# Minibinder design against an IrrE N-terminal-like domain-containing protein from Peptostreptococcaceae

Target: MNKLERLYDLAQRNDVNIHFFDLKHLNLLGVNIEKDNLPHMIFLDHSLKQNNKLHLEILAHELGHYFSTIGNNIDNSYNYRCKLNQNKIENKANGWAYEYLICEKELIKAINKNITTLTDLADYFEVSVEFFIKRLKYLALKKQMLELDKNRYLILTNLPNLYIYEDIGGHHVD

Starting binder: SYDLSAEAILELIKEEFGLSDDASSEEFLEAFRKNKDDFLRKHEKAFEDFYEEYPEDRAKEIITALIEAIIDAL

Backbone model:
Amino acid sequence: MNKLERLYDLAQRNDVNIHFFDLKHLNLLGVNIEKDNLPHMIFLDHSLKQNNKLHLEILAHELGHYFSTIGNNIDNSYNYRCKLNQNKIENKANGWAYEYLICEKELIKAINKNITTLTDLADYFEVSVEFFIKRLKYLALKKQMLELDKNRYLILTNLPNLYIYEDIGGHHVD
Amino acid sequence: SYDLSAEAILELIKEEFGLSDDASSEEFLEAFRKNKDDFLRKHEKAFEDFYEEYPEDRAKEIITALIEAIIDAL
Repeated sequence: MNKLERLYDLAQRNDVNIHFFDLKHLNLLGVNIEKDNLPHMIFLDHSLKQNNKLHLEILAHELGHYFSTIGNNIDNSYNYRCKLNQNKIENKANGWAYEYLICEKELIKAINKNITTLTDLADYFEVSVEFFIKRLKYLALKKQMLELDKNRYLILTNLPNLYIYEDIGGHHVD
Repeated sequence: SYDLSAEAILELIKEEFGLSDDASSEEFLEAFRKNKDDFLRKHEKAFEDFYEEYPEDRAKEIITALIEAIIDAL
């Protein structure tokens, strides 16, 4: 299964229903609907059918809302549209999508296969370059560098510049 | 495609319930909720894809939820 098919399968296994609807008037590409007595529903704009990378990114974001709010149903009865709470909710959904679509272990493996430009990495993970940069910036909130194979590190402090440092410090012994 | 859209739904509600061009989200929601059963019955054909996929009572619940989400996004 490709990544998009896996994401639809994940939704199905969790009884999350996905539909397409023309949302252009609202300037939205996806909408989550959670109501008592209904399964969780996601409506996606039809334009996503013509853009597989954006389709993957938006669906992962909307599923991120589902997975990041499962334990908070009682506390979230109103505050979806509150500007301050909305920013936190969106950040949690984005974090879920970043980790799901570009898992840290797979990122390390890709770089160790010499896939080392932003464009090539984004294509490898089937996302836009903009999404890939945001994923790395998200990782940078947690650590300043990512250990690769032996003595190599992806430096996260100068994004979007990808810098791989190689420590050949075995020369200091004598 | 000729699929129903968020814009089409909002125009139907505005025209049928006499809402002004600058009506608020709250005004749309109140008008829709007061007239929900009649609105859904009158426009059942426009939502036929939902009735094809779901039993009638479930389809009505889903359509209601969608319309309210569209209004809330105004």

All structures here, and all verdicts on whether binding rises, falls or holds, are computed rather than measured.

## Round 1: E7Q + E61V

Binder Glu7, in helix 1, rests against target His25, and Glu61, in helix 3, against target Leu38. The double mutant should bind about as well as the starting sequence, which remains the parent. Gln7 and Val61 keep the same partners, suggesting that neither contact needs a negative charge.

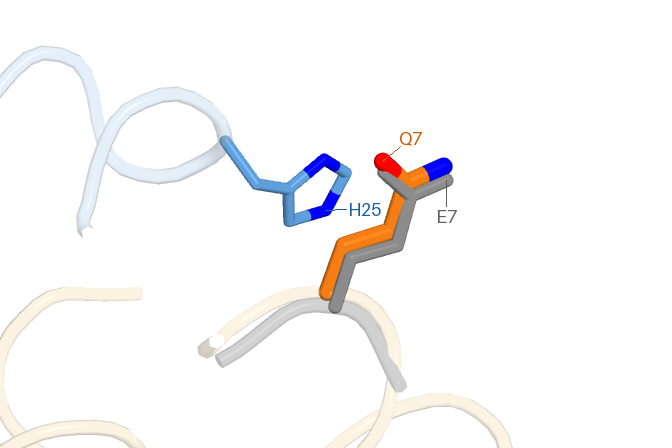
E7Q beside target His25, with the old side chain gray, the new one orange and target residues blue. Dashes in these pictures mark polar contacts in a single prediction; the discussion ignores those that don't recur across predictions.

## Round 2: I70F + A73E

In helix 3, Ile70 lies against target Phe21 and Leu26, and Ala73 against Leu26. The mutant complex is likely looser than the parent's. Phe70 adds target Leu23, but Glu73 shifts to Leu28, and binder Ala69 loses target Ile33. The ring may displace the helix, or the carboxylate may suit this hydrophobic patch poorly.

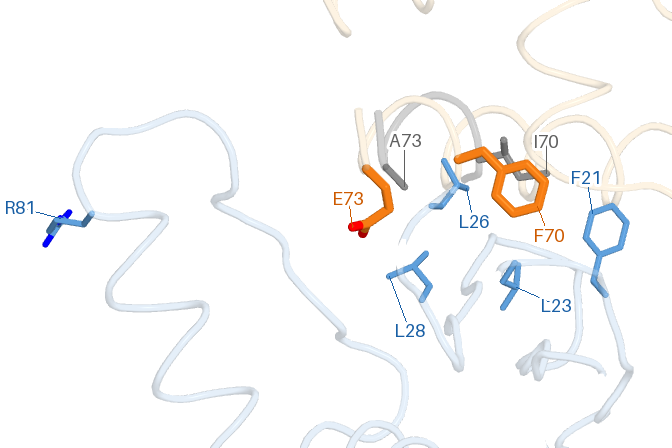
I70F and A73E with target Phe21, Leu23, Leu26, Leu28 and Arg81.

## Round 3: A6F + A69F

Ala6 touches target Leu26 and forms a backbone-to-backbone hydrogen bond with Asp22, while Ala69 meets target Ile33. Introduce both phenylalanines and predicted binding declines. Phe6 reaches target His25 and Leu26, and Phe69 reaches Leu26, Val31 and Ile33. However, the hydrogen bond disappears and binder Ile70 loses Leu26, so the rings probably crowd a close fit.

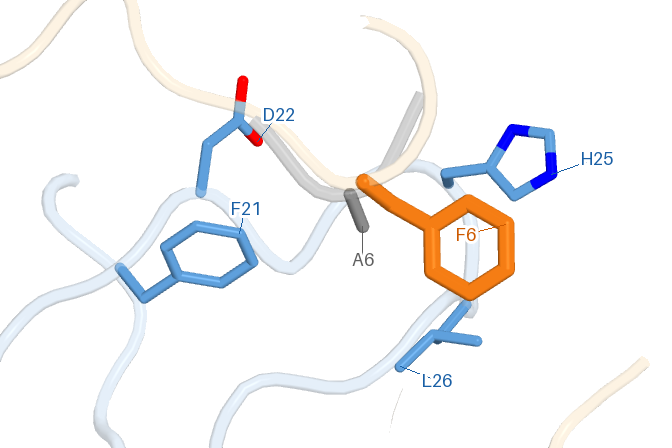
A6F with target Phe21, Asp22, His25 and Leu26.

## Round 4: E61Q + I70A

Consider replacing Glu61, which touches target Leu38, and Ile70, which spans target Phe21 and Leu26. Predicted affinity falls sharply, and the binder can no longer be placed reliably. Since position 61 tolerated valine, removing most of the hydrophobic side chain at 70 is the likelier cause.

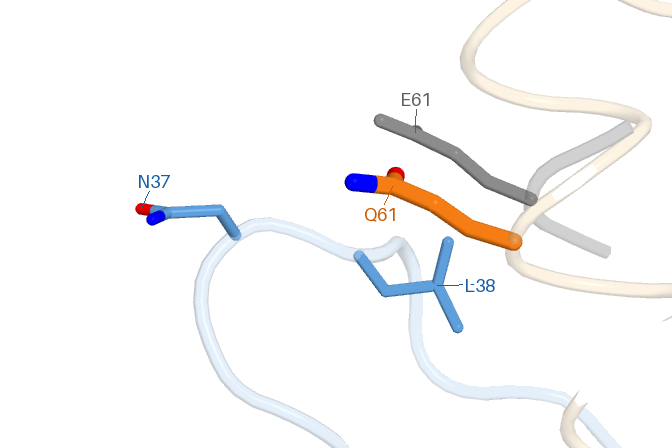
E61Q with target Asn37 and Leu38.

## Round 5: E61L + L66W + E68D + I70V

Along helix 3, Glu61 touches target Leu38, Leu66 meets Phe21, Ile33 and Phe43, Glu68 forms a salt bridge with Lys35, and Ile70 contacts Phe21 and Leu26. The mutant's predicted affinity trails the parent's by a wide margin, and its position on the target is uncertain. Tryptophan may overfill its site, while aspartate and valine may fall short of their partners, but these effects cannot be separated.

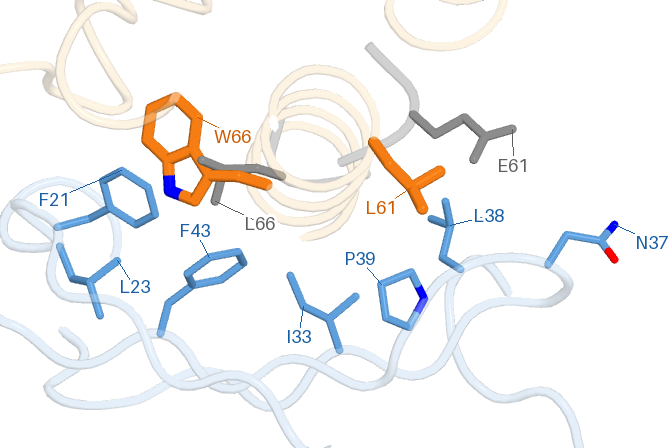
L66W and E61L with target Phe21, Leu23, Ile33, Asn37, Leu38, Pro39 and Phe43.

## Round 6: D3E + A69V

Asp3, in the N-terminal loop, has no lasting target contact, and Ala69 touches target Ile33. This mutant should bind more avidly than the parent sequence, and replaces it. Glu3 also stays clear of the target, while Val69 now meets target Val31. A modest increase in hydrophobic bulk plausibly fills space where phenylalanine may have been too large, although D3E could contribute.

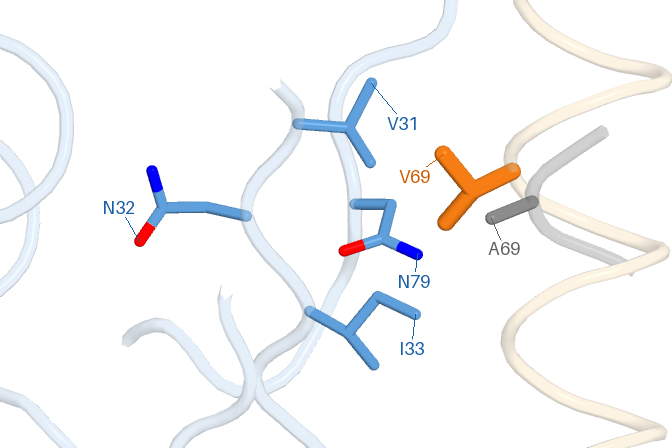
A69V with target Val31, Asn32, Ile33 and Asn79.

## Round 7: Y54H + E61D

Tyr54, in the loop before helix 3, leans on target His19 and hydrogen-bonds to it, while Glu61 touches target Leu38. The resulting complex is likely looser than the parent's. Asp61 keeps Leu38, but His54 only grazes target Asn17 and His19, probably because it lacks tyrosine's reach. Binder Leu4 also loses target Phe21, and new Glu3 contacts with target Phe21, Asp22 and His46 do not compensate.

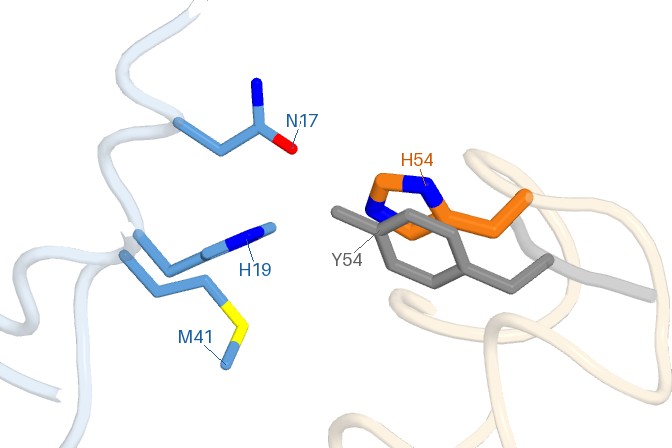
Y54H with target Asn17, His19 and Met41.

## Round 8: S25A + I70Q

Ser25, in helix 2, makes no consistent target contact, whereas Ile70 sits against target Phe21 and Leu26. Make these mutations and predicted binding drops steeply, leaving no dependable model of the complex. A polar amide at 70 probably suits those hydrophobic partners badly.

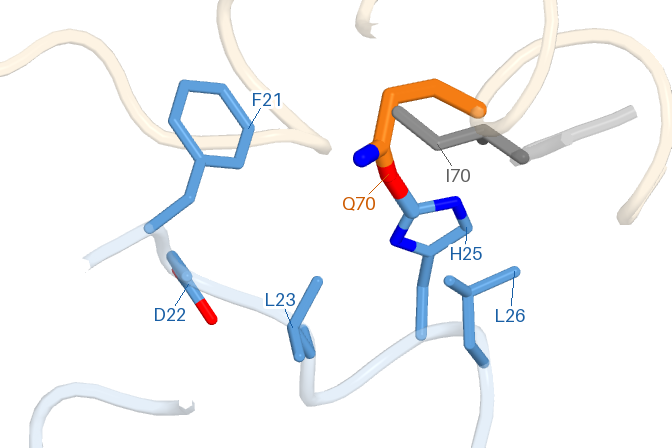
I70Q with target Phe21, Asp22, Leu23, His25 and Leu26.

## Round 9: L4K + S25E + E53L + D72Q

Consider the parent's contacts: Leu4 touches target Phe21, Ser25 has no regular partner, Glu53 brushes target His19, and Asp72 forms a salt bridge with target Arg81. With all four mutated, computed affinity is lowered. Lys4 keeps Phe21 and gains a backbone hydrogen bond with target Asp22, Glu25 and Leu53 change little, and Gln72 loses the bridge. That loss, or a charge beside Phe21, may be responsible.

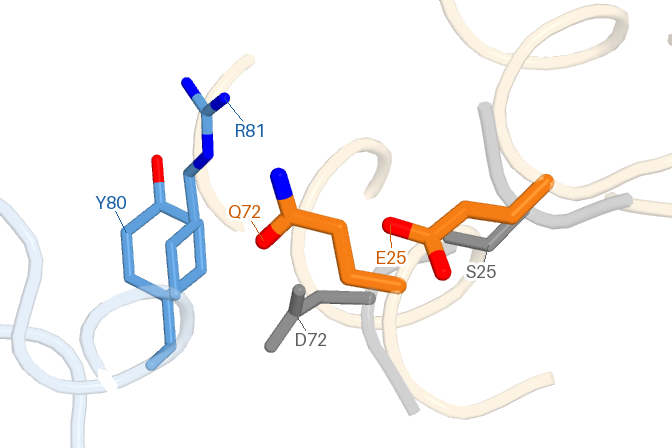
D72Q and S25E with target Tyr80 and Arg81.

## Round 10: S5T + L10M

Ser5, just before helix 1, touches target Asp22, and Leu10 skims target His25 and Leu26. Predicted affinity for this pair falls far short of the parent's. Thr5 keeps Asp22, Met10 makes no stable contact, and binder Leu66 loses target Ile33. These small changes do not readily explain so large a drop.

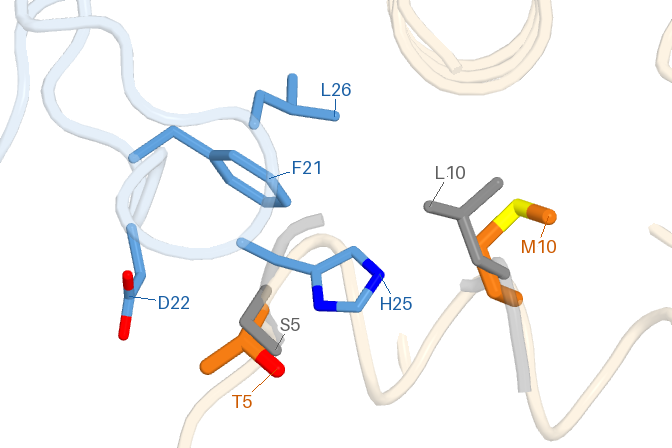
S5T and L10M with target Phe21, Asp22, His25 and Leu26.

## Round 11: S5N + E26Q

Ser5 again starts against target Asp22, while Glu26, in helix 2, has no persistent contact. The mutant should bind much less avidly than the parent. Asn5 retains Asp22 and Gln26 stays unengaged, but binder Leu4 loses target Phe21 and binder Ile62 loses target Leu38. Both serine replacements accompany large losses, hinting that its small size helps seat the binder.

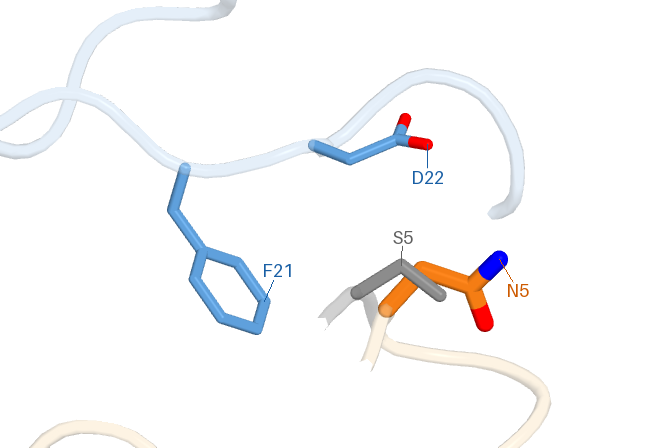
S5N with target Phe21 and Asp22.

## Round 12: L4M + E53L

Leu4 rests on target Phe21, and Glu53, in helix 2, lightly touches target His19. The mutant complex is likely tighter, and this becomes the parent sequence. Met4 and Leu53 keep those contacts, while binder Tyr54 gains a hydrogen bond to target Asn17. Flexible methionine may fit the aromatic ring better, or Leu53 may reposition its neighbor. E53L also appeared in round 9, so it does not guarantee a gain.

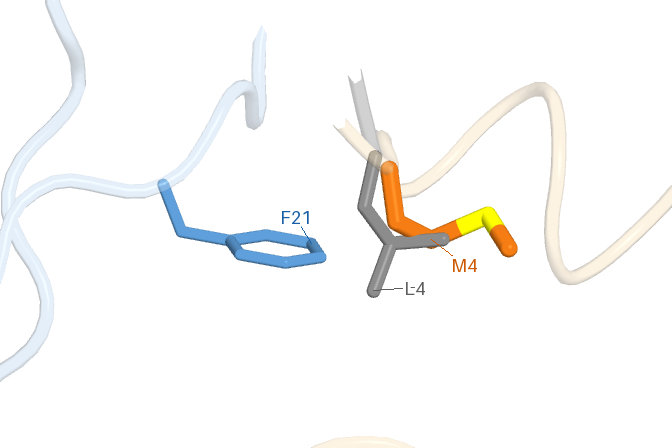
L4M with target Phe21.

## Round 13: E7K + S24T + A73K + L74A

Glu7 touches target His25, Ala73 now only brushes target Leu26 and Leu28, and loop residues Ser24 and Leu74 lack steady contacts. Introduce all four mutations and predicted binding improves, giving a new parent. Lys7 keeps His25, Thr24 remains unengaged, Lys73 lies against both leucines, and Ala74 grazes Leu26. Lysine's long hydrocarbon stem may cover the leucines while its charge stays in water, though no mutation is tested alone.

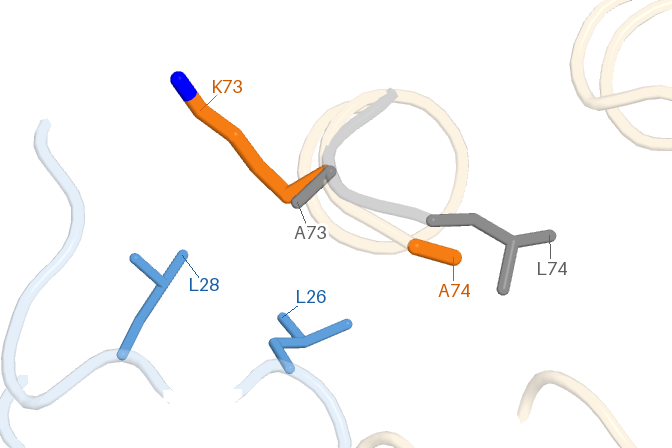
A73K and L74A with target Leu26 and Leu28.

## Round 14: E3N + T24S + R58Q + D72A

Consider Arg58, in helix 3, which touches target Leu38 and hydrogen-bonds to the backbone of Asn37. Glu3, Thr24 and, by now, Asp72 have no steady partners. Mutating all four leaves predicted affinity essentially unchanged, so the parent stays. Gln58 only skims target Asn37, Leu38 and Pro39, and the other three remain unengaged. The arginine's hydrogen bond appears dispensable here.

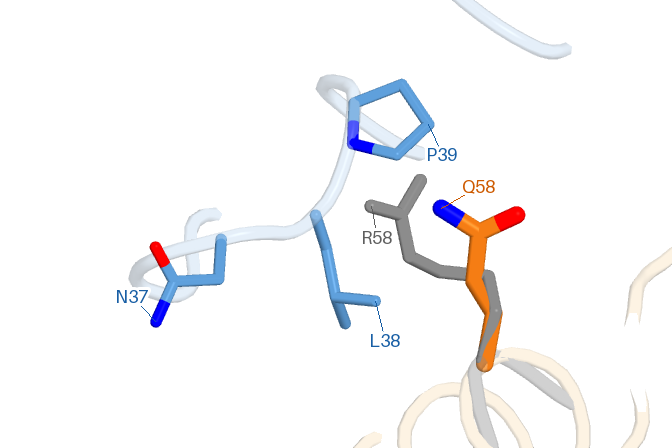
R58Q with target Asn37, Leu38 and Pro39.

## Round 15: L10Y + K73F

Leu10 brushes target His25 and Leu26, and Lys73 covers target Leu26 and Leu28. The affinity predicted with two aromatics trails the parent's. Tyr10 grazes only His25, Phe73 keeps both leucines, and binder Arg58 loses its packing against target Leu38. Rigid rings may shift the binder, so greater hydrophobicity at 73 does not assure a gain.

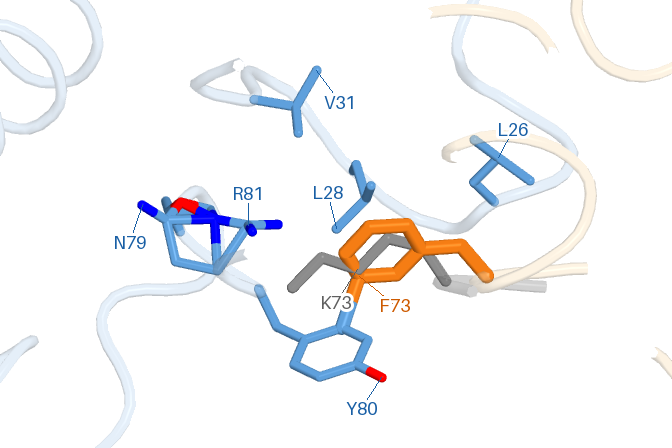
K73F with target Leu26, Leu28, Val31, Asn79, Tyr80 and Arg81.

## What the target favors

The best design comes from round 13 and carries D3E + L4M + E7K + S24T + E53L + A69V + A73K + L74A. It is predicted to bind far better than the start, through a confidently modelled interface.

Final binder: SYEMSAKAILELIKEEFGLSDDATSEEFLEAFRKNKDDFLRKHEKAFEDFYELYPEDRAKEIITALIEVIIDKA

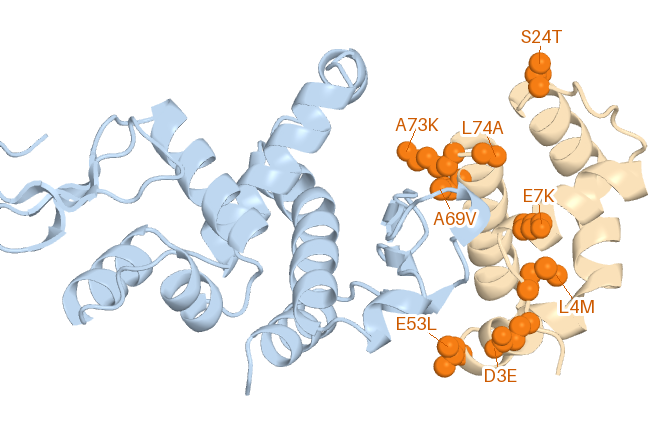
The final complex, with the target pale blue, the binder pale orange and side chains that differ from the start as orange spheres.

The predictions favor a closely fitted hydrophobic core on the target's strands. Binder Met4, Ile9, Leu66 and Ile70 surround target Phe21. Phe50 and Leu66 meet target Phe43, Ile62 covers Leu38 and Met41, and Ala65 and Val69 sit on Ile33, with Val69 also reaching Val31. Isoleucine looks safest at 70, since every replacement, always made alongside other mutations, accompanies a predicted loss.

Around that core, the models favor small Ser5 and Ala6 beside target Asp22, tyrosine at 54 for hydrogen bonds to Asn17 and His19, Glu68 opposite Lys35, and a long, flexible lysine at 73 over Leu26 and Leu28. Binder positions 7, 58 and 61 allow some variation. The predictions argue against smaller or polar residues at 70, larger ones at 5, and added aromatic bulk at 6, 10, 66, 69, 70 or 73, where any new contacts tend to come at the expense of existing ones.